# Fitting an antibody to a cyanobacterial helix-turn-helix protein

A lysine on one of the target's helices meets both kinds of charge on the starting antibody: a light-chain glutamate and a heavy-chain arginine. That target is a helix-turn-helix transcriptional regulator from Cyanophyceae, or possibly one domain of it, and the binder is an antibody Fv.

Target sequence: MPMRNRINELIQTLGVSAYRFAEQTGITKNTVYLLKNNPSQFPSSEVFDRIISVYKVTPNDIVEWYPEGGDQGATDR

Starting design: VH: QVQLVESGGGLVKPGGSLRLSCAASGFTFSSYDMSWVRQAPGKGLEWVGRIENKADNSTTDYAAPVKGRFTFSRDDSKNTLYLQMSSLKTEDTALYYCTTDSHTPDNGYIYFEYWGQGTLVTVSS VL: DIQMTQSPSSLSASVGDRVTITCRASQSISKDLNWYQQKPGKAPKFLIYAANKLAGGVPSRFRGSGSGTDFTLTISSLQPEDFATYYCQQDYIGPETFGQGTKVEIK

Modelled complex:
Amino acid sequence: MPMRNRINELIQTLGVSAYRFAEQTGITKNTVYLLKNNPSQFPSSEVFDRIISVYKVTPNDIVEWYPEGGDQGATDR
Amino acid sequence: QVQLVESGGGLVKPGGSLRLSCAASGFTFSSYDMSWVRQAPGKGLEWVGRIENKADNSTTDYAAPVKGRFTFSRDDSKNTLYLQMSSLKTEDTALYYCTTDSHTPDNGYIYFEYWGQGTLVTVSS
Amino acid sequence: DIQMTQSPSSLSASVGDRVTITCRASQSISKDLNWYQQKPGKAPKFLIYAANKLAGGVPSRFRGSGSGTDFTLTISSLQPEDFATYYCQQDYIGPETFGQGTKVEIK
């Protein structure tokens, strides 16, 4: 019954690089890459606040309830 | 053995253009973010910009001094990174390195892991 | 932009000496600090990431330390191949910025 973050999908939808996303939100590059590469990692409340404040998205754009596995957003990094 | 080889440097007048290339081998080029870093003669290192890997849509970021004048591109089928420079200024005179933007997968520390030997661009009237 | 200031700009040392180079950031960068070595006429070589983690193949005489704004690179017993210029670089927030370099010369 996993919750997963949608940071990788969000960055791609916004059309920015992970580096630009970090710069614009003030979230560290370390945290952005951790979340981007680890969908099972849940963002802190501060991460939500920074993203929503800058891009005017909703919490549903940042996380999702994912009732079964099989979706794979992994990259070759 | 990882290898990066830059080429295309030369002498150009202010306002001119040049295209630099970086030929890569010994790693899966399409999986790496790549940066250009420059070094003015007798000076330190300055990051110029970055192009993300293929899976991240090769999205580009530029340092403020070069934004709007430099354009990065990559040809993953040829393992080659390109830097198109235009509207060149004397302050763009430097040795230009291509480098890989490596990062740790679990905690996202980022570093310039592999470097080419550089190609010299001289902008002089 | 985050300014990185190195001290000293240059130093002279003998083989076997302990050498210490400092790097100060204009704001806290946590542990997001890398070190590079550059020999004359050569490309920079990656030495240390995350303030204190050695890159593969780097001799154990190299040691990084620090967090926040103040960082140190120490070479415990200088070898002939260590005469070079050393750069710190932050990867906390873009744009990536480098210190001005510290040249380590033979005495």

All structures here are computed, so every effect on binding is a prediction rather than a measurement. Antibody residues are marked heavy or light and numbered sequentially along each chain. Each step starts from the best design so far.

## Step 1: Heavy G108->F and light Y92->W

Q: Heavy G108 in CDR-H3 hydrogen-bonds through its backbone to target N30, while light Y92 in CDR-L3 rests against target T28. Is the effect of swapping in phenylalanine and tryptophan, respectively, positive, negative or null?

A: Negative for predicted affinity. The variant has no reliable pose, and neither swap can be blamed individually. Both are dropped.

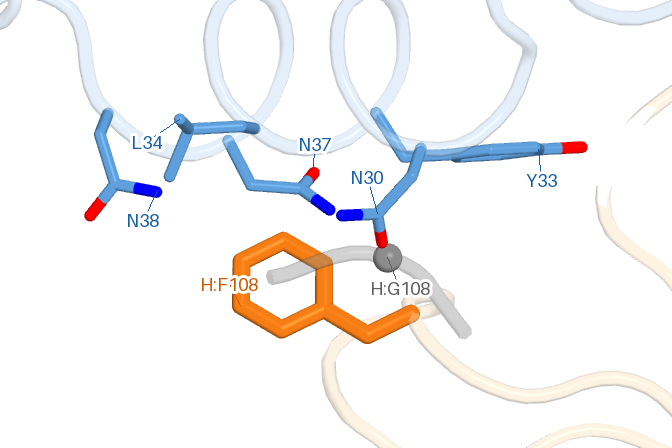
Heavy G108->F near target N30, Y33 and L34, with the old residue gray, the new one orange and the target's residues blue. Here and below, any dashes link polar atoms that lie close in one sampled model; the text counts only contacts that most of the models share.

## Step 2: Heavy N57->D

Q: Heavy N57 in CDR-H2 makes no consistent contact with the target. Any binding benefit from aspartate?

A: None. It is a large predicted liability and is discarded. The swap adds negative charge beside heavy D56, but without a dependable pose the cause stays unclear.

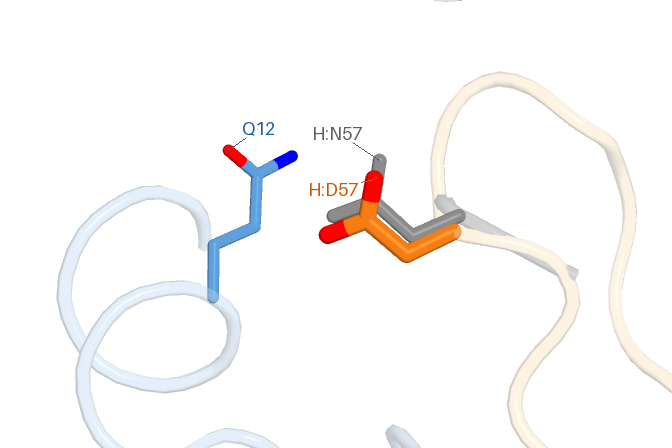
Heavy N57->D and target Q12, with the variant laid onto the earlier design's pose.

## Step 3: Heavy S31->N and heavy N53->P

Q: Neither heavy S31 in CDR-H1 nor heavy N53 in CDR-H2 steadily touches the target. Following these swaps, how does the binder compare with the best design so far?

A: It is predicted to bind worse, and its placement becomes uncertain. Proline might distort CDR-H2, though the pairing prevents a firm assignment. Neither swap stays.

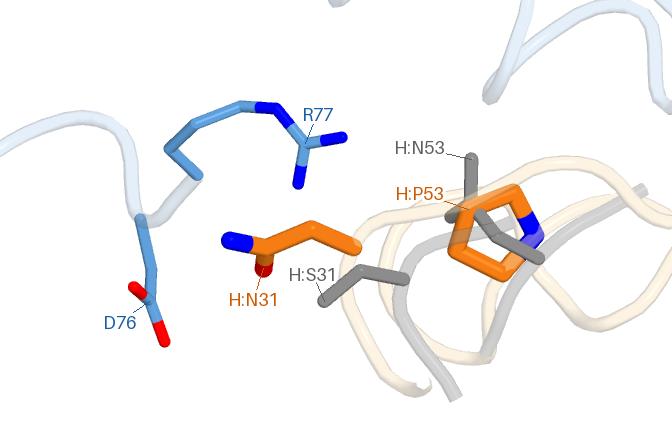
Heavy S31->N and heavy N53->P, with target D76 and R77.

## Step 4: Heavy D56->R

Q: Heavy D56 in CDR-H2 forms a salt bridge with target K36. Does the binder attach better with arginine there?

A: No, it is expected to attach less well, so aspartate stays. No trustworthy pose emerges, but the charge reversal plausibly turns attraction to the lysine into repulsion.

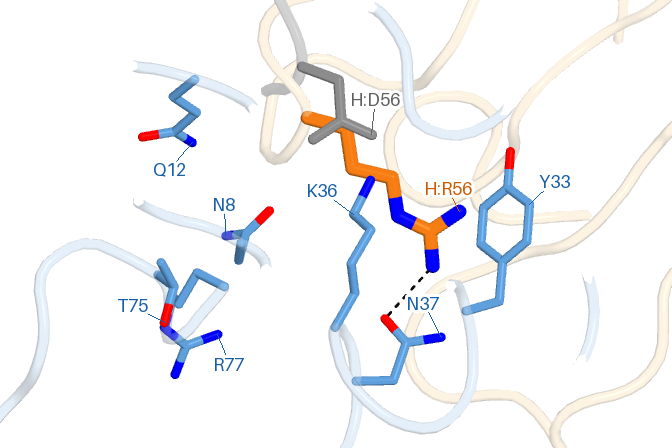
Heavy D56->R, with target residues including Q12, K36 and N37.

## Step 5: Heavy H103->Y

Q: Heavy H103 in CDR-H3 lies against target Y33. Should we expect tyrosine to leave binding intact, or change it?

A: Expect it to leave binding about intact. The new ring contacts target N37 and R77 instead, apparently an even trade. The starting design remains the best so far.

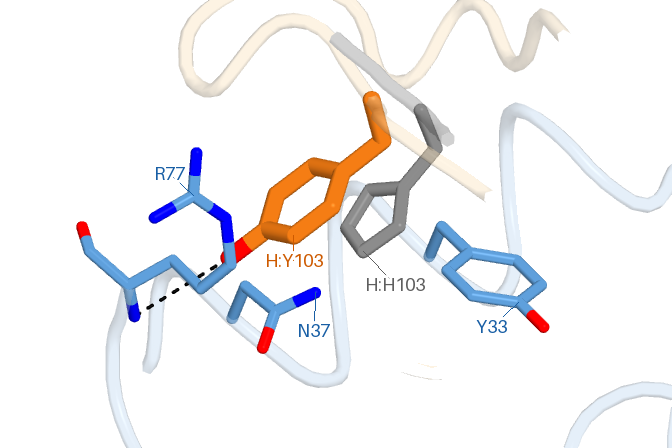
Heavy H103->Y, with target Y33, N37 and R77.

## Step 6: Heavy R50->L and heavy T59->H

Q: In CDR-H2, heavy R50 leans on target Y19 with its positive charge near target K29, and heavy T59 touches target S17. Is the effect of leucine and histidine here positive, negative or null?

A: Positive, with a large predicted gain, and both swaps carry forward. Heavy L50 keeps the contact with target Y19, while heavy H59 spreads across target G15, V16 and S17. In the framework, heavy D61 now packs against its salt-bridge partner, target R20, though it also nears the like-charged target E23. Heavy Y109 loses its packing against target N30.

Leucine probably gives the tyrosine a nonpolar neighbour without repelling the lysine, and histidine may cover the loop better than threonine. Their separate contributions are unknown.

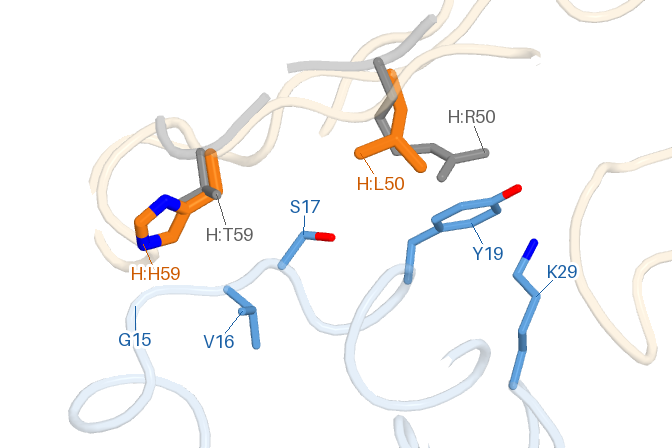
Heavy R50->L and heavy T59->H, with target G15, V16, S17, Y19 and K29.

## Step 7: Light P95->N

Q: Light P95 in CDR-L3 only grazes target Y19. Any binding benefit from asparagine?

A: No predicted benefit, no harm, and proline stays. The asparagine hydrogen-bonds to target Y19 through both backbone and side chain, and light I93 settles against target G26, I27 and T28. The new bonds may merely repay the cost of taking polar groups out of water.

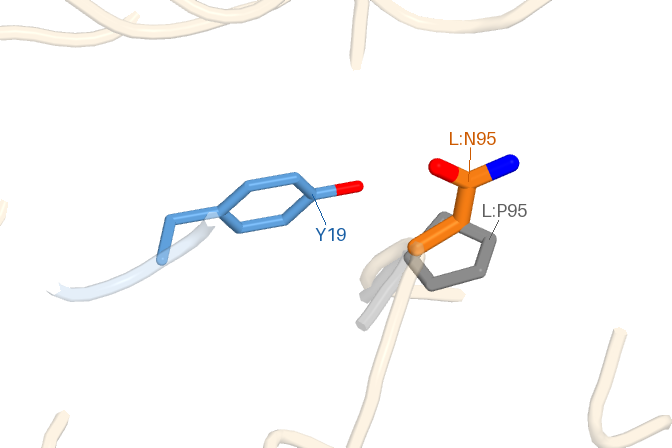
Light P95->N, with target Y19.

## Step 8: Heavy Y109->T and light G94->Y

Q: Heavy Y109 in CDR-H3 brushes target N30, and light G94 in CDR-L3 just reaches target Y19 and K29. After both swaps, how does binding compare with the best design so far?

A: It is predicted to be far worse, so neither stays. Heavy T109 remains marginal, while light Y94 contacts target Y19, A22 and K29 and hydrogen-bonds to target Y33. However, heavy N107 and G108 lose their backbone bonds to target N30. The added bulk may displace CDR-H3, or the threonine may reshape it.

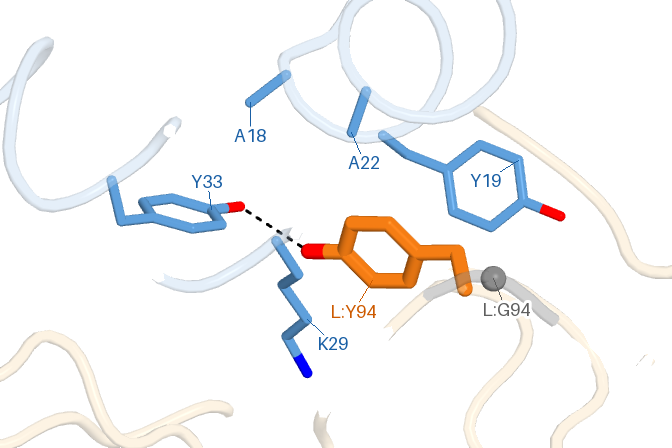
Light G94->Y, with target A18, Y19, A22, K29 and Y33.

## Step 9: Light Y92->H and light G94->S

Q: Light Y92 rests on target T28 and shares a backbone hydrogen bond with target K29, while light G94 skims target Y19 and K29. Does the binder attach better with histidine and serine?

A: No, modelled attachment is much weaker, and the pair is dropped. Histidine preserves the tyrosine's contacts, and serine meets target Y19. Elsewhere, heavy D61 loses its salt bridge to target R20, and heavy N107 its bond to target N30. Those losses may outweigh the local gain.

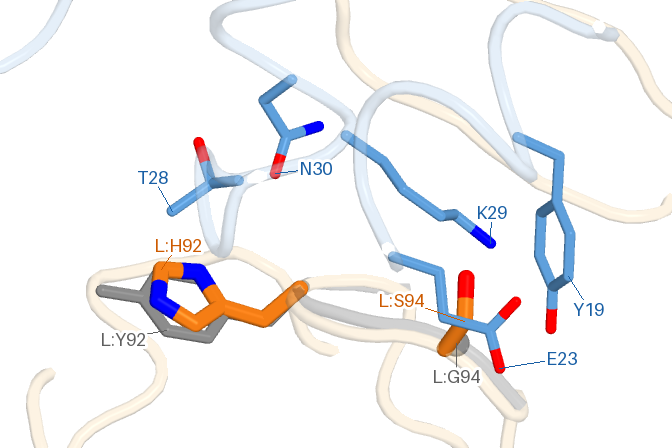
Light Y92->H and light G94->S, with target residues including Y19, T28 and K29.

## Step 10: Heavy E52->H

Q: Heavy E52 in CDR-H2 touches target S17 and hydrogen-bonds to the backbone of target A18. Should we expect histidine to leave binding intact, or change it?

A: Expect a change for the worse, so glutamate stays. Histidine still touches target S17, but the hydrogen bond disappears. Heavy H59 also lets go of target G15, and heavy D61 of target R20. A carboxylate is a good acceptor for a backbone NH, and this one probably helps align its neighbours.

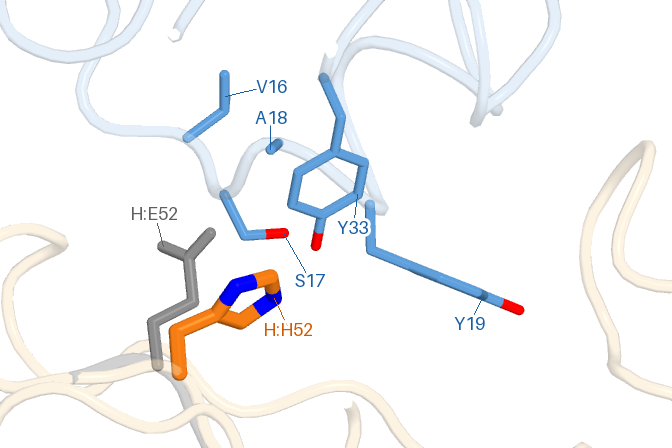
Heavy E52->H, with target residues including S17, A18 and Y19.

## Step 11: Heavy D56->T and light G94->I

Q: Heavy D56 pairs with the charge of target K36, and light G94 has only glancing contact with target Y19 and K29. Is the effect of threonine and isoleucine positive, negative or null?

A: Strongly negative for predicted affinity, with no convincing pose. Losing the salt bridge and crowding CDR-L3 could each contribute. Both swaps are discarded.

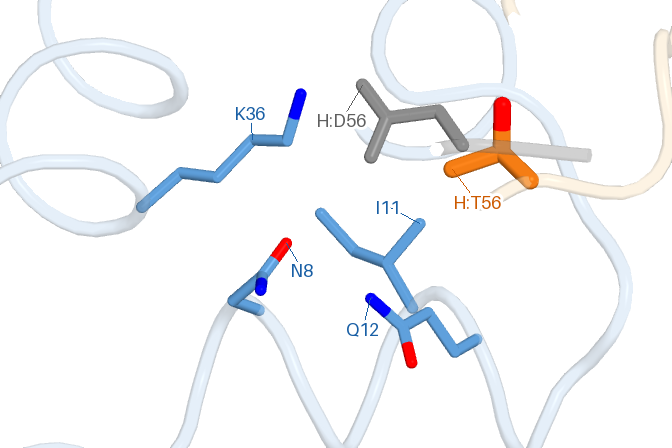
Heavy D56->T, with target N8, I11, Q12 and K36.

## Step 12: Heavy G108->D and heavy Y109->T

Q: The backbone of heavy G108 bonds to target N30, which heavy Y109 scarcely reaches. Any binding benefit from aspartate and threonine?

A: None. The pair is a major predicted liability and is dropped. Heavy T109 and light D32 now hydrogen-bond to target N30, but heavy D108 hardly touches it, and heavy H103 loses a bond to target N37. CDR-H3 seems to adopt a less favorable arrangement despite its new bonds.

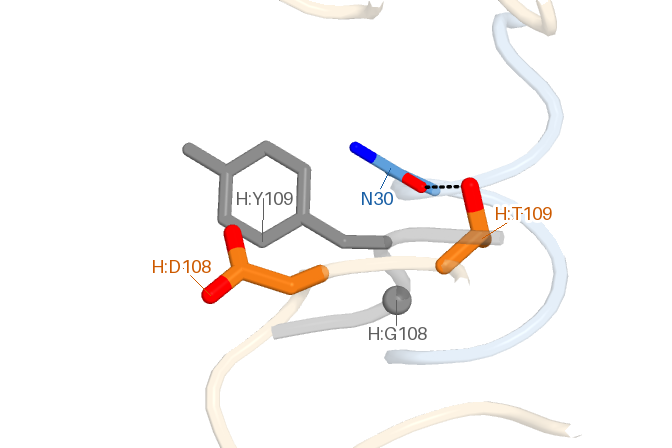
Heavy G108->D and heavy Y109->T near target N30, with the old binder laid onto the new pose.

## Step 13: Heavy G108->L and light Y92->H

Q: Heavy G108 bonds to target N30, while light Y92 engages target T28 and the backbone of target K29. With leucine and histidine, how does the binder compare with the best design so far?

A: Its computed binding is far worse, so neither swap is kept. Those contacts survive, with the leucine also reaching target L34 and heavy N107 engaging target N37. But heavy H103 loses target Y33 and N37, and heavy P105 loses its backbone bond to target N38. A disturbed CDR-H3 is a plausible cause, though either swap could be responsible.

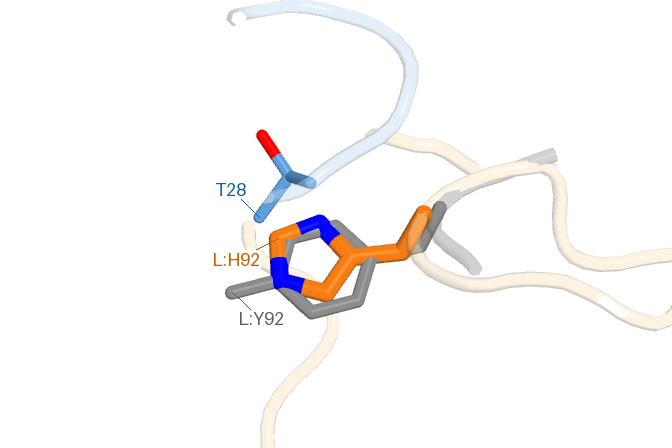
Light Y92->H, with target T28.

## Step 14: Light D91->W

Q: Light D91 in CDR-L3 forms a salt bridge with target K29. Does the binder attach better with tryptophan instead?

A: Yes, it is predicted to attach better, and the swap carries forward. The ring lies against target N30, light G94 gains a backbone hydrogen bond to target K29, and heavy D61 no longer sits close to target E23. Light E96 still supplies a salt bridge to the lysine, so the aspartate may be worth less than the added packing.

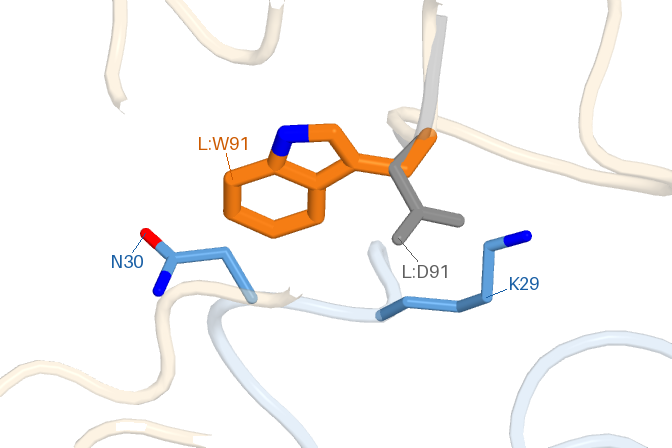
Light D91->W, with target K29 and N30.

## Step 15: Heavy G108->P and light W91->D

Q: Heavy G108 and light W91 both meet target N30, by a backbone bond and by packing, respectively. Should we expect proline plus a return to aspartate to leave binding intact, or change it?

A: Expect a large change for the worse, so both are rejected. Proline touches target Y33 and L34, but neither it nor heavy N107 bonds to target N30. Light D91 only grazes target K29, and light G94 loses its bond there. Proline's rigid backbone, which lacks an NH, may compound the loss of tryptophan.

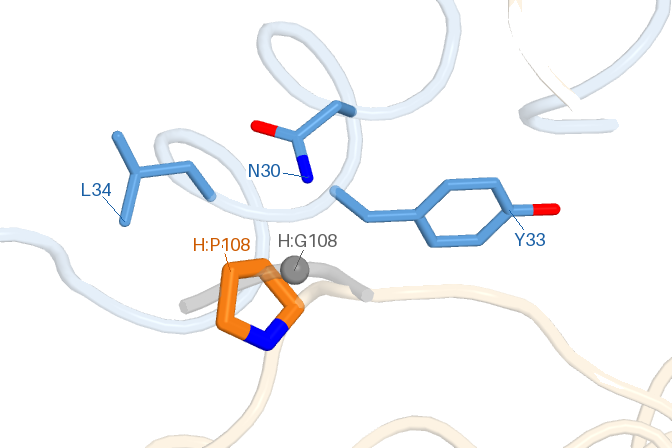
Heavy G108->P, with target N30, Y33 and L34.

## Step 16: Heavy G108->Y

Q: Heavy G108 holds target N30 through its backbone. Is the effect of tyrosine alone positive, negative or null?

A: Negative for predicted affinity, and glycine stays. Tyrosine retains the bond and covers target Y33, L34 and N37, yet heavy H103 loses target Y33 and heavy P105 loses target N38. As with leucine, a side chain here appears to compete with the rest of the loop.

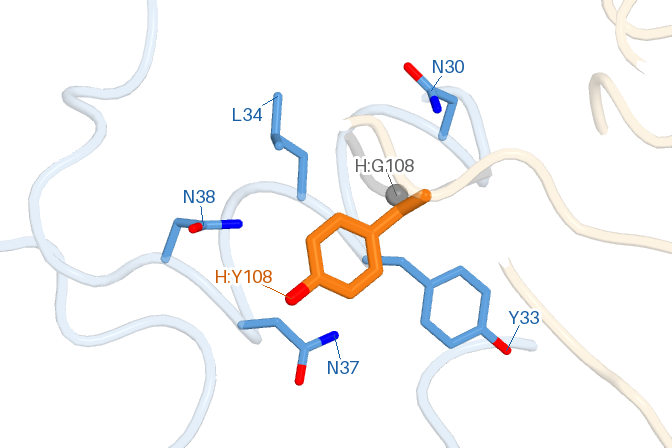
Heavy G108->Y, with target N30, Y33, L34, N37 and N38.

## Step 17: Light Y92->D

Q: Light Y92 sits against target T28 and bonds backbone to backbone with target K29. Any binding benefit from aspartate?

A: None. It is a severe predicted liability, and tyrosine stays. Both interactions persist, and heavy H59 even gains a hydrogen bond to the backbone of target V16, so the contacts do not explain the loss.

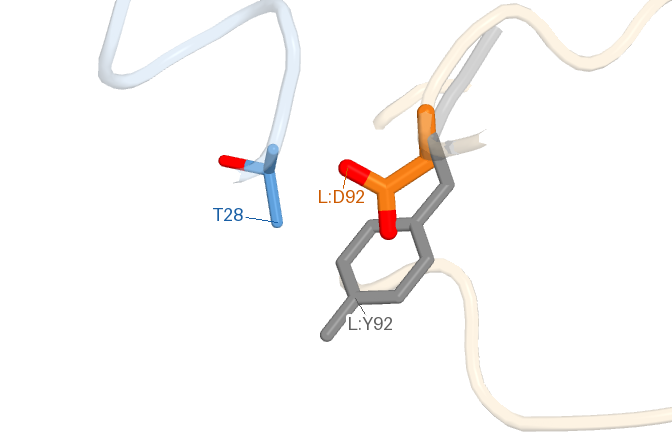
Light Y92->D, with target T28.

## What this target wants

The best design overall comes from step 14 and combines heavy R50->L, heavy T59->H and light D91->W. It has a confidently modelled interface and is predicted to bind far better than the start.

Final design: VH: QVQLVESGGGLVKPGGSLRLSCAASGFTFSSYDMSWVRQAPGKGLEWVGLIENKADNSHTDYAAPVKGRFTFSRDDSKNTLYLQMSSLKTEDTALYYCTTDSHTPDNGYIYFEYWGQGTLVTVSS VL: DIQMTQSPSSLSASVGDRVTITCRASQSISKDLNWYQQKPGKAPKFLIYAANKLAGGVPSRFRGSGSGTDFTLTISSLQPEDFATYYCQQWYIGPETFGQGTKVEIK

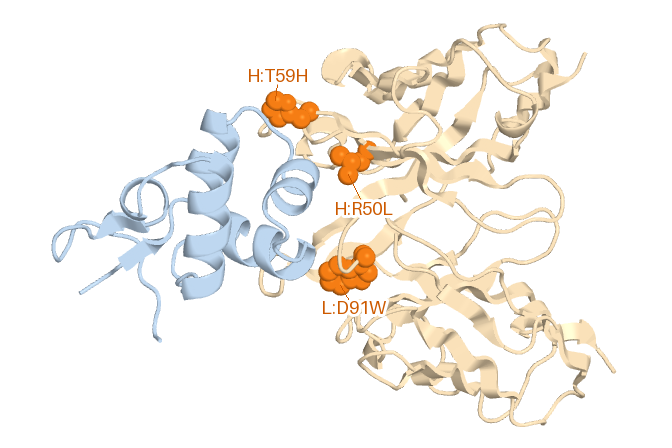
The final complex, with the target pale blue, the binder pale orange and the side chains that differ from the start as orange spheres.

Around target Y19 and K29, the predictions favor nonpolar packing with well-placed acids. Heavy W47 and L50 meet the tyrosine, light E96 pairs with the lysine, and light W91 covers the adjacent target N30. Heavy H59, introduced together with the leucine, lies along target G15 to S17.

They also favor keeping the acids at heavy E52, facing the backbone of target A18, and heavy D56, facing target K36. Heavy D61 bridges to target R20 and heavy I110 rests on target K29 and Y33, though neither is varied. Against target T28, light Y92 is strongly preferred over aspartate.

The predictions argue against positive charge facing target K36, and perhaps K29, and against aspartate at heavy position 57. Glycine looks safest at heavy 108 and light 94, where the backbone does the bonding, although the latter is only ever changed alongside another swap. Above all, avoid adding contacts at the expense of the hold CDR-H3 already has on target N30, Y33 and N38.